# Reading an Antibody Interface, One Substitution at a Time

Target, a DUF7710 domain-containing protein from Bacteroidota: MTEVWVFHGAGGRFTSGVFSTQAQAEVFINRYRLTGILTKYPVDSSAYDWAIQEKLFTPTKPAHYEAGFIQRFTTASQEHYHYDPDDLG

Starting antibody, heavy then light variable domain: VH: EVKLVESGEGLVKPGGSLKLSCAASGFDFDDYFMSWVRQTPEKRLDWVAYIEDEPEVKYYADTVKGRFTISRDNARNTLYLQMSSLKSEDTAMYYCTRGLGKDYPHTFGVWGTGTTVTVSS VL: DIVMTQSQKFMSTSVGDRVSVTCKASQNVSSRVAWYQQKSGQSPKVVIYSASTRQSGVPDRFTGSGSGTDFTLTISNVQSEDLAEYFCHQDHSNPPTFGGGTKLEIK

Backbone model:
């Protein structure tokens, strides 16, 4: 397994589900009519390291090497999808 | 009043460069994702690029990747688009846009008045 | 990229009528569709997001419906000020993409 799908629900402080496939994540999301973001993550790699490896981010400033920056690093270049529940009416 | 005002309109030849600016007021600029959206002479809307509230996090349409750079100055409440290697298909009205918030960063709830870029021989 | 198709390029209607503008996504976009109204000489403005949620200040005669791939903007009791072009838009996945637009004409 080289990647996982991580669902973070709207209003949640923490991730509420980790799935091996987008399809399995969508079963959960649709079953409970959830709002949130599903993001694909590489296994055993940080978002920071992954983005550098994929040439989606290039550190150019001293701040880019500091712990505070690295520990909060995320990127919209990771494959992700936004979900809203269906309207029943 | 929430307001976005673009500037930097121009007529340039193919291969030329131009920098667009967008002055933001009436909201906490550094809390929002910002985007550039363009409207061609045929009225087609094309998303160009967005930048997250973290200025190092950016994303580009494939058609502009490598030629355009989006940036922001949160201290000055200003969004930028540096355009280079311009092509005739880049001719459009360029809009600065703001998302609705973190749950809808690409629902463009605030639009500027637009600034015109014309790329012509 | 997800293609948003508005097969009706022009629609003509009368004040007081009900009109529906349709939009089809090339793949499932959940309910992550917005509708934008653009009047002549003006910037677009969002009227509906999340398929069916009205933006603040938008009259309740504007309703959005659909999920997955088929979406509809319905305007009941059409008013003369509803003369505009209407664009659907998905923000389910990057890049966010717009439909080609539907121009509504009022007789």
């Amino acid at each position: 397994m080289t990647e996982v799908w991580v669902f973070h629900g709207a209003g949640g402080r923490f991730t509420s589900g980790v799935f091996s496939t987008q399809a399995q994540a969508e079963v959960f999301i649709n079953r409970y009519r959830l709002t949130g973001i599903l993001t694909k993550y590489p296994v055993d790699s940080s978002a920071y390291d992954w983005a550098i490896q994929e040439k989606l981010f290039t550190p150019t400033k001293p701040a880019h090497y500091e712990a505070g920056f690295i520990q909060r690093f995320t990127t919209a270049s990771q494959e992700h999808y936004h979900y809203d529940p269906d309207d029943l009416g | 009043e929430v307001k976005l005002v673009e500037s930097g309109e121009g007529l340039v030849k193919p291969g030329g460069s131009l920098k667009l600016s967008c002055a933001a007021s009436g909201f906490d600029f550094d809390d929002y994702f910002m985007s550039w959206v363009r409207q061609t002479p045929e009225k087609r809307l094309d998303w160009v690029a967005y930048i997250e509230d973290e200025p190092e996090v950016k994303y580009y349409a494939d058609t502009v990747k490598g030629r355009f750079t989006i940036s922001r100055d949160n201290a000055r409440n200003t969004l930028y688009l540096q355009m280079s290697s311009l092509k005739s298909e880049d001719t459009a009205m360029y809009y600065c846009t703001r998302g609705l918030g973190k749950d809808y960063p690409h629902t463009f709830g605030v639009w500027g008045t637009g600034t015109t870029v014309t790329v012509s021989s | 990229d997800i293609v948003m198709t508005q097969s009706q390029k022009f629609m003509s209607t009368s004040v007081g009528d009900r009109v529906s503008v349709t939009c089809k996504a090339s793949q499932n976009v959940s309910s992550r569709v917005a509708w934008y109204q653009q009047k002549s000489g003006q910037s677009p403005k969002v009227v509906i997001y999340s398929a069916s949620t009205r933006q603040s200040g938008v009259p309740d005669r504007f309703t959005g419906s659909g999920s997955g791939t088929d979406f509809t903007l319905t305007i009941s009791n059409v008013q003369s000020e509803d003369l505009a072009e209407y664009f659907c838009h998905q923000d389910h996945s990057n890049p966010p993409t717009f439909g080609g637009g539907t121009k509504l004409e009022i007789k």

Residues are numbered sequentially along each chain shown. Every structure and every outcome here is computed, from scores given to modelled interfaces, and none is measured.

The site has two contrasting sides. The light chain faces a target strand, His80 to Tyr83, and the acidic loop after it, Asp84 to Asp87. There, light Arg32 forms a salt bridge with target Asp84, and light His92 hydrogen-bonds with the backbone of target His82. The heavy chain covers the loop around target Ala76 and reaches toward target Lys61 and His64. In each round, substitutions are made in the parent, the best design so far.

## Round 1: heavy Pro105Tyr

Problem: Heavy Pro105 sits in CDR-H3, facing the target strand. What happens when Pro105Tyr puts an aromatic ring with a hydroxyl there?

Solution: The variant is more likely to bind, by the model, and becomes the parent. Pro105 only packs against target His82. Tyr105 touches both Ala76 and His82 and hydrogen-bonds to His80. A larger side chain that is both aromatic and polar probably suits this mixed surface, even though heavy Glu56 loses its salt bridge with target Lys61.

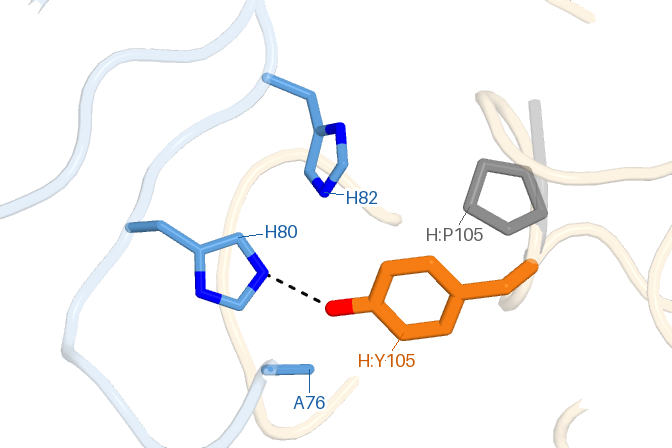
Heavy Pro105Tyr, with the old side chain in gray, the new one in orange and target residues Ala76, His80 and His82 in blue. Dashes in these pictures mark polar contacts in a single prediction; some don't hold up in repeat predictions, and the text doesn't count them.

## Round 2: light Ser30Asn

Problem: Light Ser30 is a small CDR-L1 residue beside the start of the acidic loop. Can Ser30Asn, slightly larger and still polar, take its place?

Solution: The modelled interaction gets much weaker, and the parent stays. Ser30 packs against target Tyr83 and hydrogen-bonds to the backbone of Asp84. With Asn30 the model finds no placement it trusts, so there are no new contacts to explain the drop. The extra size may be poorly tolerated.

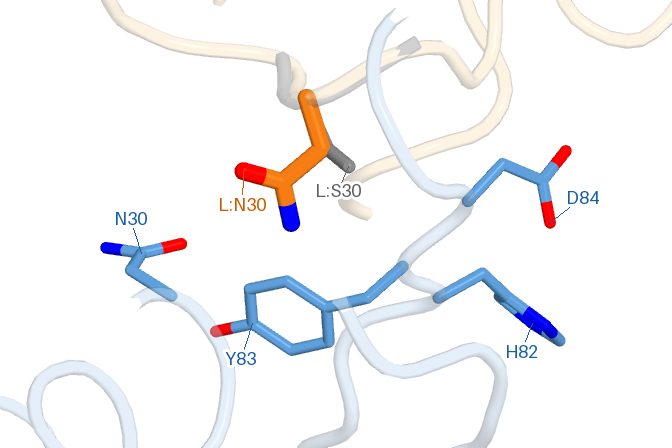
Light Ser30Asn laid onto the earlier design's pose, with target residues Asn30, His82, Tyr83 and Asp84.

## Round 3: light Ser52Thr

Problem: Light Ser52, in CDR-L2, lies near target Asp87. Does the extra methyl group of Ser52Thr matter?

Solution: Predicted binding is about the same, so the parent is kept. Ser52 makes only marginal contact with Asp87, and so does Thr52. The likely reason is that the substitution adds little reach and no charge.

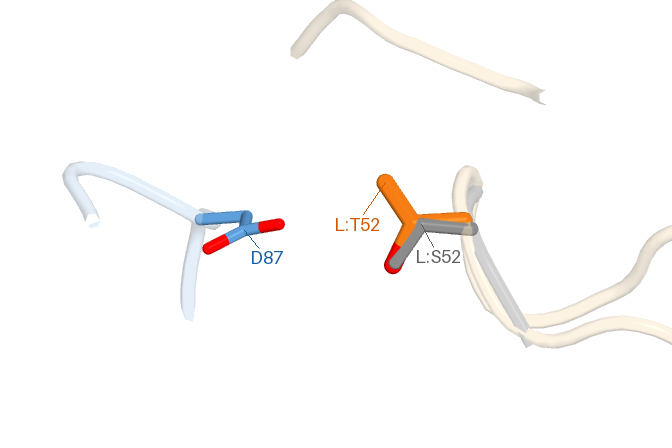
Light Ser52Thr beside target residue Asp87.

## Round 4: heavy Tyr104Val

Problem: Heavy Tyr104 is the CDR-H3 neighbor of residue 105 and faces the acidic loop. Can Tyr104Val, smaller and purely hydrophobic, replace it?

Solution: This variant is far less likely to bind, by the model, and is dropped. In the parent, Tyr104 hydrogen-bonds to target Asp84. Valine's side chain cannot form a hydrogen bond, which probably contributes, but the model gives no reliable pose for the variant.

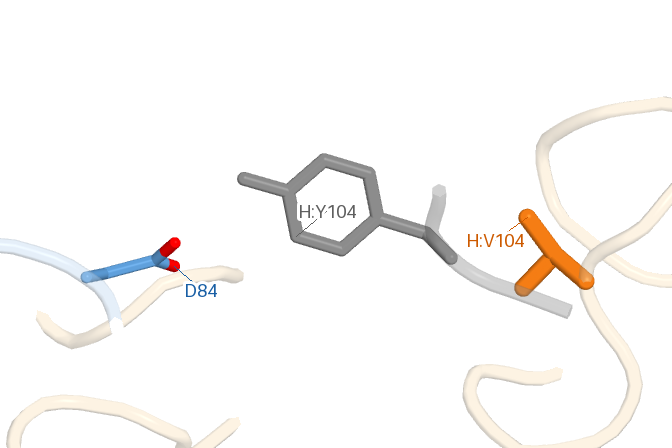
Heavy Tyr104Val laid onto the earlier design's pose, with target residue Asp84.

## Round 5: heavy Tyr50His

Problem: Heavy Tyr50, in CDR-H2, lies against the target loop at Ala76. What does Tyr50His change?

Solution: Very little: the predicted strength is about level, and the parent stands. Tyr50 packs on Ala76 and hydrogen-bonds to the backbone of Ala76 and Ser77, while His50 holds no lasting contact. Elsewhere, heavy Glu56, Val57 and Tyr59 gain contacts with target His64, Thr75 and Ala76, as heavy Phe33, Glu52 and Glu54 lose some. These shifts may offset the loss at position 50.

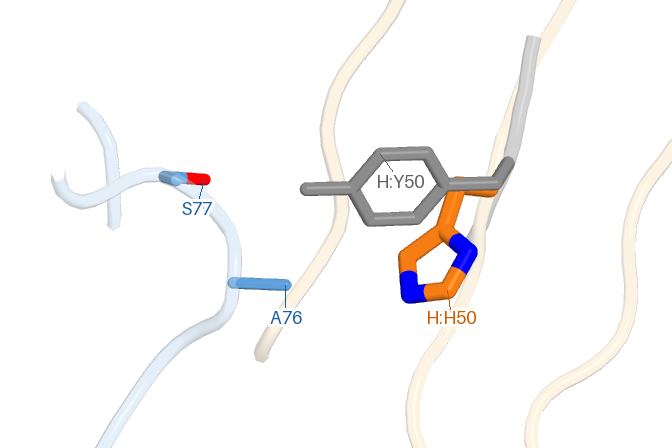
Heavy Tyr50His with target residues Ala76 and Ser77.

## Round 6: heavy Phe33Ile with light Ser30Asn

Problem: Light Ser30Asn returns, now paired with Phe33Ile in CDR-H1, which swaps a ring near target Ala76 for a branched aliphatic chain. How does the pair fare?

Solution: It is predicted to bind far more weakly, and the parent is unchanged. Phe33 packs on Ala76, and Ser30 contacts Tyr83 and the Asp84 backbone. Neither replacement has a dependable modelled position. Ser30Asn does as badly alone, so this round says little about Phe33Ile.

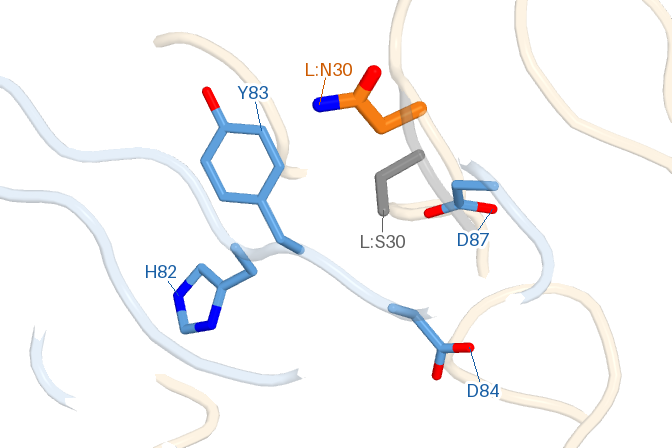
Light Ser30Asn from the paired variant, with target residues His82, Tyr83, Asp84 and Asp87.

## Round 7: heavy Tyr50Phe with light Ser52Arg

Problem: Heavy Tyr50Phe removes only a hydroxyl beside target Ala76. Light Ser52Arg brings a long, positive side chain to the acidic loop. What do they do together?

Solution: The modelled interaction gets stronger, and the pair enters the parent. Phe50 still packs on Ala76 but gives up the hydrogen bonds to the backbone there. Arg52 forms a salt bridge with Asp87, packs on Asp86 and Asp87, and hydrogen-bonds to the Pro85 backbone. Positive charge against acidic residues is a plausible source of the gain, though the pair is not separated.

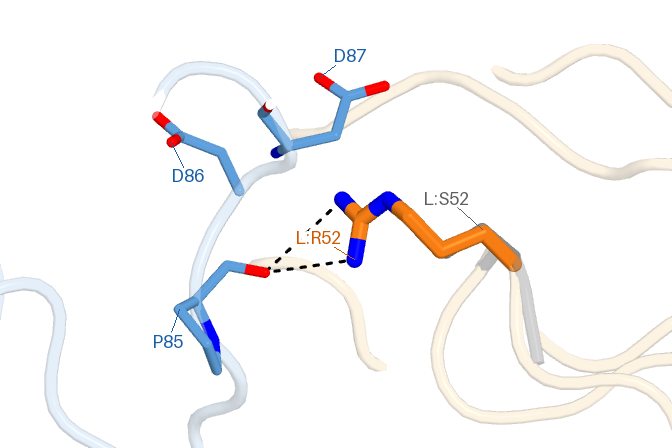
Light Ser52Arg with target residues Pro85, Asp86 and Asp87.

## Round 8: light Ser31Tyr

Problem: Light Ser31 in CDR-L1 also faces the acidic loop. Would the much larger Ser31Tyr hold that loop better?

Solution: No, the variant is far less likely to bind, by the model, and the parent remains. Ser31 packs on Asp84 and hydrogen-bonds to the Pro85 backbone. Tyr31 actually touches more, packing on Asp84, Pro85 and Asp86 with a hydrogen bond to Asp86. Meanwhile light Arg32 loses Tyr83, and light Arg52 loses its packing on Asp86 and Asp87. The bulky ring may crowd out these neighbors.

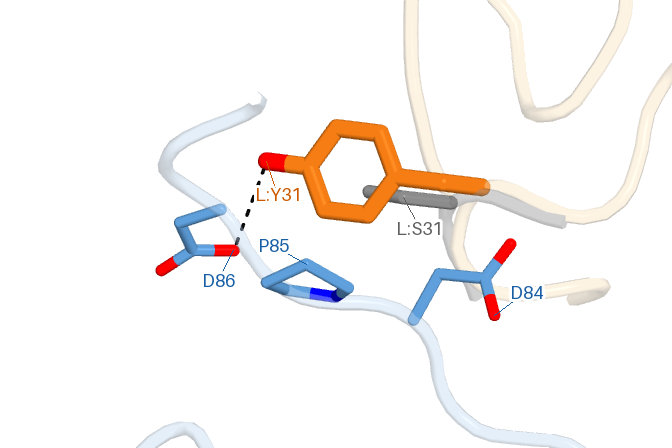
Light Ser31Tyr with target residues Asp84, Pro85 and Asp86.

## Round 9: heavy Tyr104His with light Arg52Leu

Problem: Heavy Tyr104His keeps a ring but changes its shape and polarity. Light Arg52Leu keeps some bulk but removes the charge. Can the acidic loop still be held?

Solution: Binding is expected to be far weaker, so neither change is kept. Tyr104 packs on and hydrogen-bonds to Asp84, whereas His104 only grazes it. Arg52 loses its salt bridge and its hydrogen bond to the Pro85 backbone, leaving Leu52 packed on Asp87. Lost polar and charged contacts fit the result, but the two effects cannot be told apart.

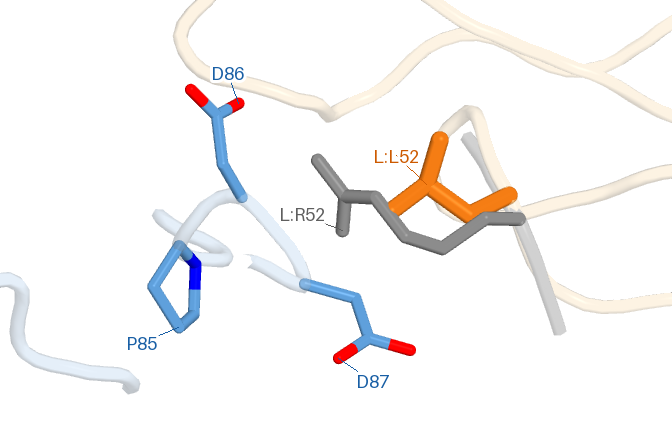
Light Arg52Leu with target residues Pro85, Asp86 and Asp87.

## Round 10: heavy Pro55Thr

Problem: Heavy Pro55 sits in CDR-H2, near a group of target phenylalanines. What does Pro55Thr do?

Solution: It is predicted to bind much more tightly, and it becomes the parent. Pro55 has no stable contact, while Thr55 packs on target Phe57, Phe69 and Phe73. Next to it, heavy Glu54 exchanges a hydrogen bond with His64 for a salt bridge with Arg72. Threonine's small methyl group probably suits the aromatic surface, but the neighboring shifts may matter as well.

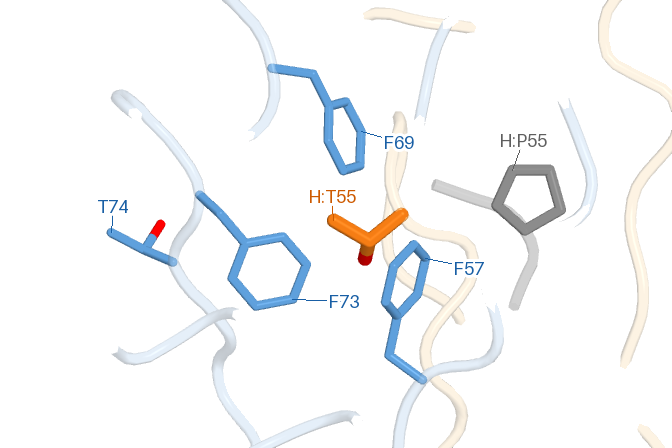
Heavy Pro55Thr, with the old binder laid onto the new pose and target residues Phe57, Phe69, Phe73 and Thr74.

## Round 11: light Ser30Asn

Problem: The parent has changed at several positions since light Ser30Asn was first tried. Does the new setting make room for it?

Solution: It does not. The modelled interaction is again much weaker, and the parent holds. Ser30 still packs on Tyr83 and hydrogen-bonds to the Asp84 backbone, and Asn30 again lacks a credible pose. The contacts cannot show why, although added size remains a possible cause.

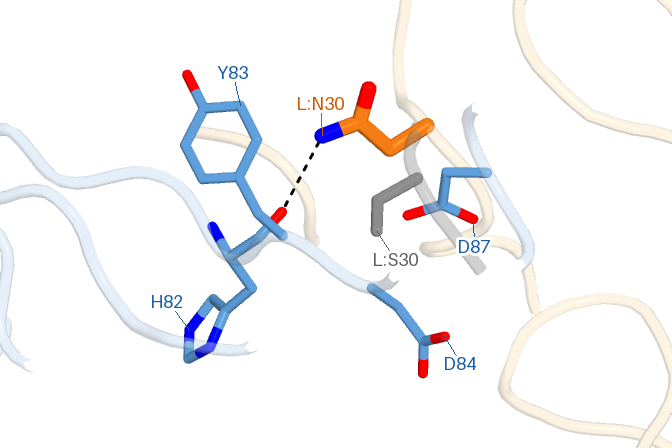
Light Ser30Asn with target residues His82, Tyr83, Asp84 and Asp87.

## Round 12: heavy Phe50Gln with heavy Tyr104Met

Problem: Phe50Gln places a polar chain against target Ala76, and Tyr104Met places a flexible, hydrophobic one near Asp84. Are the two rings needed?

Solution: The pair is less likely to bind, by the model, and is not carried forward. Gln50 makes only glancing contact with Ala76, where Phe50 packs. Met104 has no stable contact in place of Tyr104's packing and hydrogen bond at Asp84. Losing both aromatic side chains fits the decline, but neither can be blamed alone.

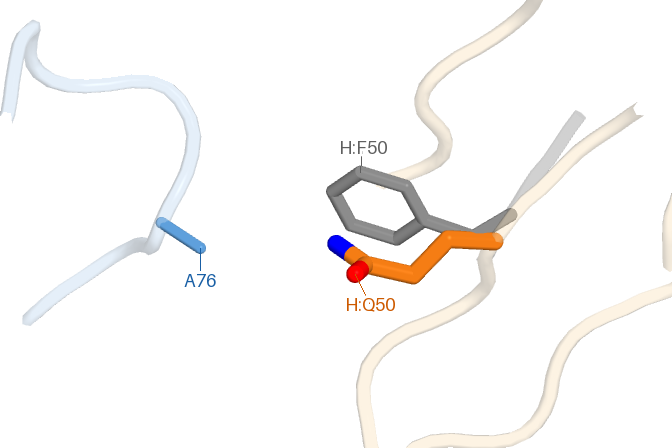
Heavy Phe50Gln beside target residue Ala76.

## Round 13: heavy Glu54Tyr

Problem: Heavy Glu54 in CDR-H2 pairs its negative charge with target Arg72. Can Glu54Tyr manage with a ring instead?

Solution: Apparently so, as predicted binding is roughly equal, though the parent is retained. Glu54 packs on Phe69 and forms the salt bridge. Tyr54 packs on both Phe69 and Arg72. Aromatic contact may make up for the missing charge, while small gains and losses occur elsewhere.

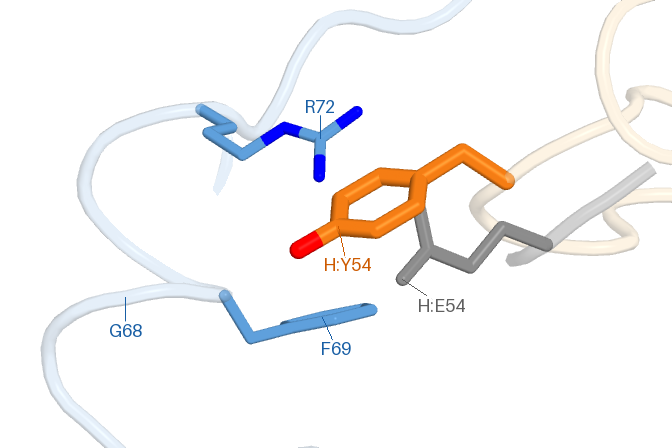
Heavy Glu54Tyr with target residues Gly68, Phe69 and Arg72.

## Round 14: heavy Val57Ala with light Arg52Ser

Problem: Val57Ala trims a hydrophobic side chain in CDR-H2, and light Arg52Ser restores the starting residue. What do these reductions cost?

Solution: The model expects weaker binding, and the parent stays. Val57 packs on target Leu56 and Phe57, but Ala57 scarcely reaches Leu56. Arg52 contacts Asp86 and Asp87 and hydrogen-bonds to the backbone of Pro85 and Asp86, while Ser52 has only a faint contact with Asp87. Both side chains lose reach, and their shares of the cost are unknown.

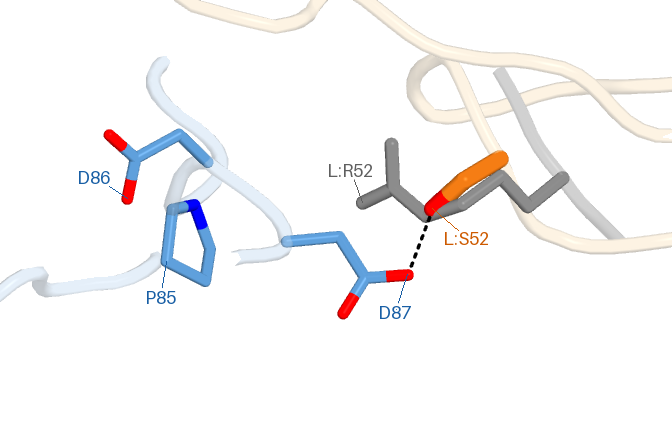
Light Arg52Ser with target residues Pro85, Asp86 and Asp87.

## Round 15: light Ser30Gln

Problem: Glutamine is longer than asparagine. Does light Ser30Gln fare any differently at this position?

Solution: It is predicted to bind more weakly, and the parent is kept, though the drop is smaller than with asparagine. Gln30 still packs on Tyr83 but loses the hydrogen bond to the Asp84 backbone. Light Arg52 and Ser67 also lose hydrogen bonds in the acidic loop. Greater size again seems unhelpful.

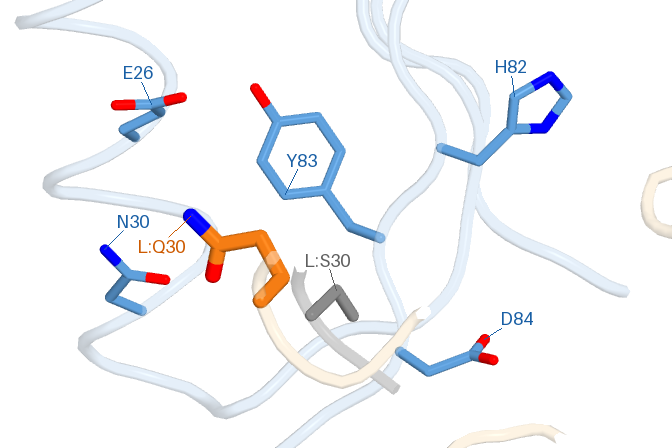
Light Ser30Gln with target residues Glu26, Asn30, His82, Tyr83 and Asp84.

## Round 16: heavy Tyr105His

Problem: Heavy Tyr105 reaches the target strand from CDR-H3. Can Tyr105His, a smaller polar ring, do the same?

Solution: The modelled interaction becomes much weaker, and the parent is unchanged. Tyr105 hydrogen-bonds to His80, but His105 has no lasting contact. Heavy Thr55 also loses Phe57, and heavy Tyr104 loses its packing on Asp84. The smaller ring may not reach far enough.

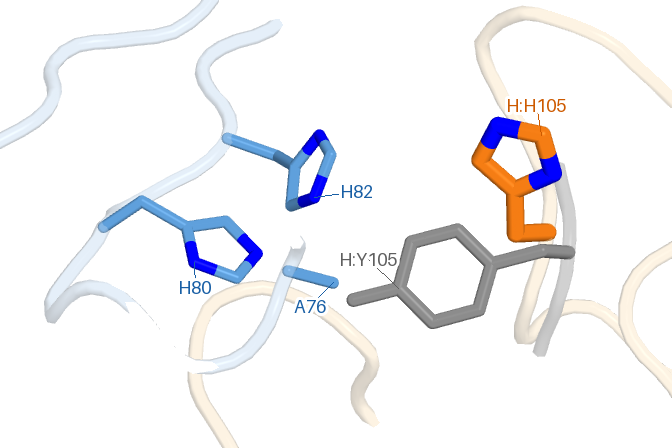
Heavy Tyr105His with target residues Ala76, His80 and His82.

## The design that remains

The overall best is the parent from round 10, with heavy Tyr50Phe, Pro55Thr and Pro105Tyr and light Ser52Arg. It is predicted to bind far more tightly than the starting antibody.

Final antibody, heavy then light variable domain: VH: EVKLVESGEGLVKPGGSLKLSCAASGFDFDDYFMSWVRQTPEKRLDWVAFIEDETEVKYYADTVKGRFTISRDNARNTLYLQMSSLKSEDTAMYYCTRGLGKDYYHTFGVWGTGTTVTVSS VL: DIVMTQSQKFMSTSVGDRVSVTCKASQNVSSRVAWYQQKSGQSPKVVIYSARTRQSGVPDRFTGSGSGTDFTLTISNVQSEDLAEYFCHQDHSNPPTFGGGTKLEIK

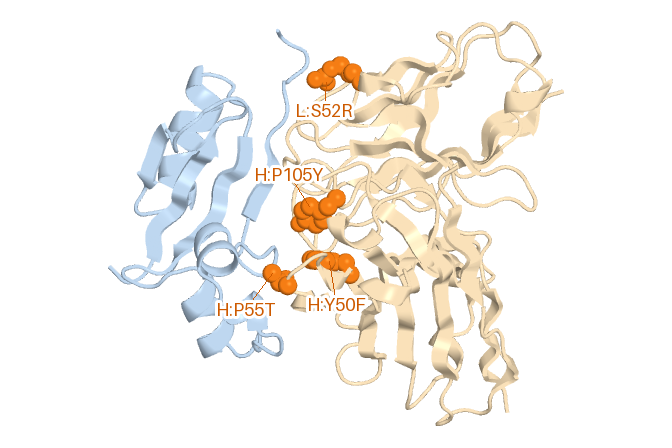
The whole final complex, with the target in pale blue, the binder in pale orange and the side chains that differ from the start as orange spheres.

## What this target wants from a binder

The predictions favor tyrosine at heavy 105, over both proline and histidine, to reach the strand at target His80. They also favor tyrosine at heavy 104, facing Asp84: valine alone is much worse, and histidine and methionine fail in pairs.

At heavy 55, compact threonine beside the target's phenylalanines is strongly preferred to proline. Heavy 54 accepts either a negative charge or an aromatic ring near Arg72. Heavy 50 is tolerant of histidine in place of tyrosine. Phenylalanine there is part of a successful pair, so its own value is unproven, as is that of valine at heavy 57.

Against the acidic loop, arginine at light 52 is the sensible choice, though every round that adds or removes it changes another residue too. Light 30 and 31 should stay as small serines: asparagine, glutamine and tyrosine all lower the predicted binding. What to avoid, then, is bulk at those two serines, loss of the tyrosines in CDR-H3, and the assumption that more contact at one residue means a better interface.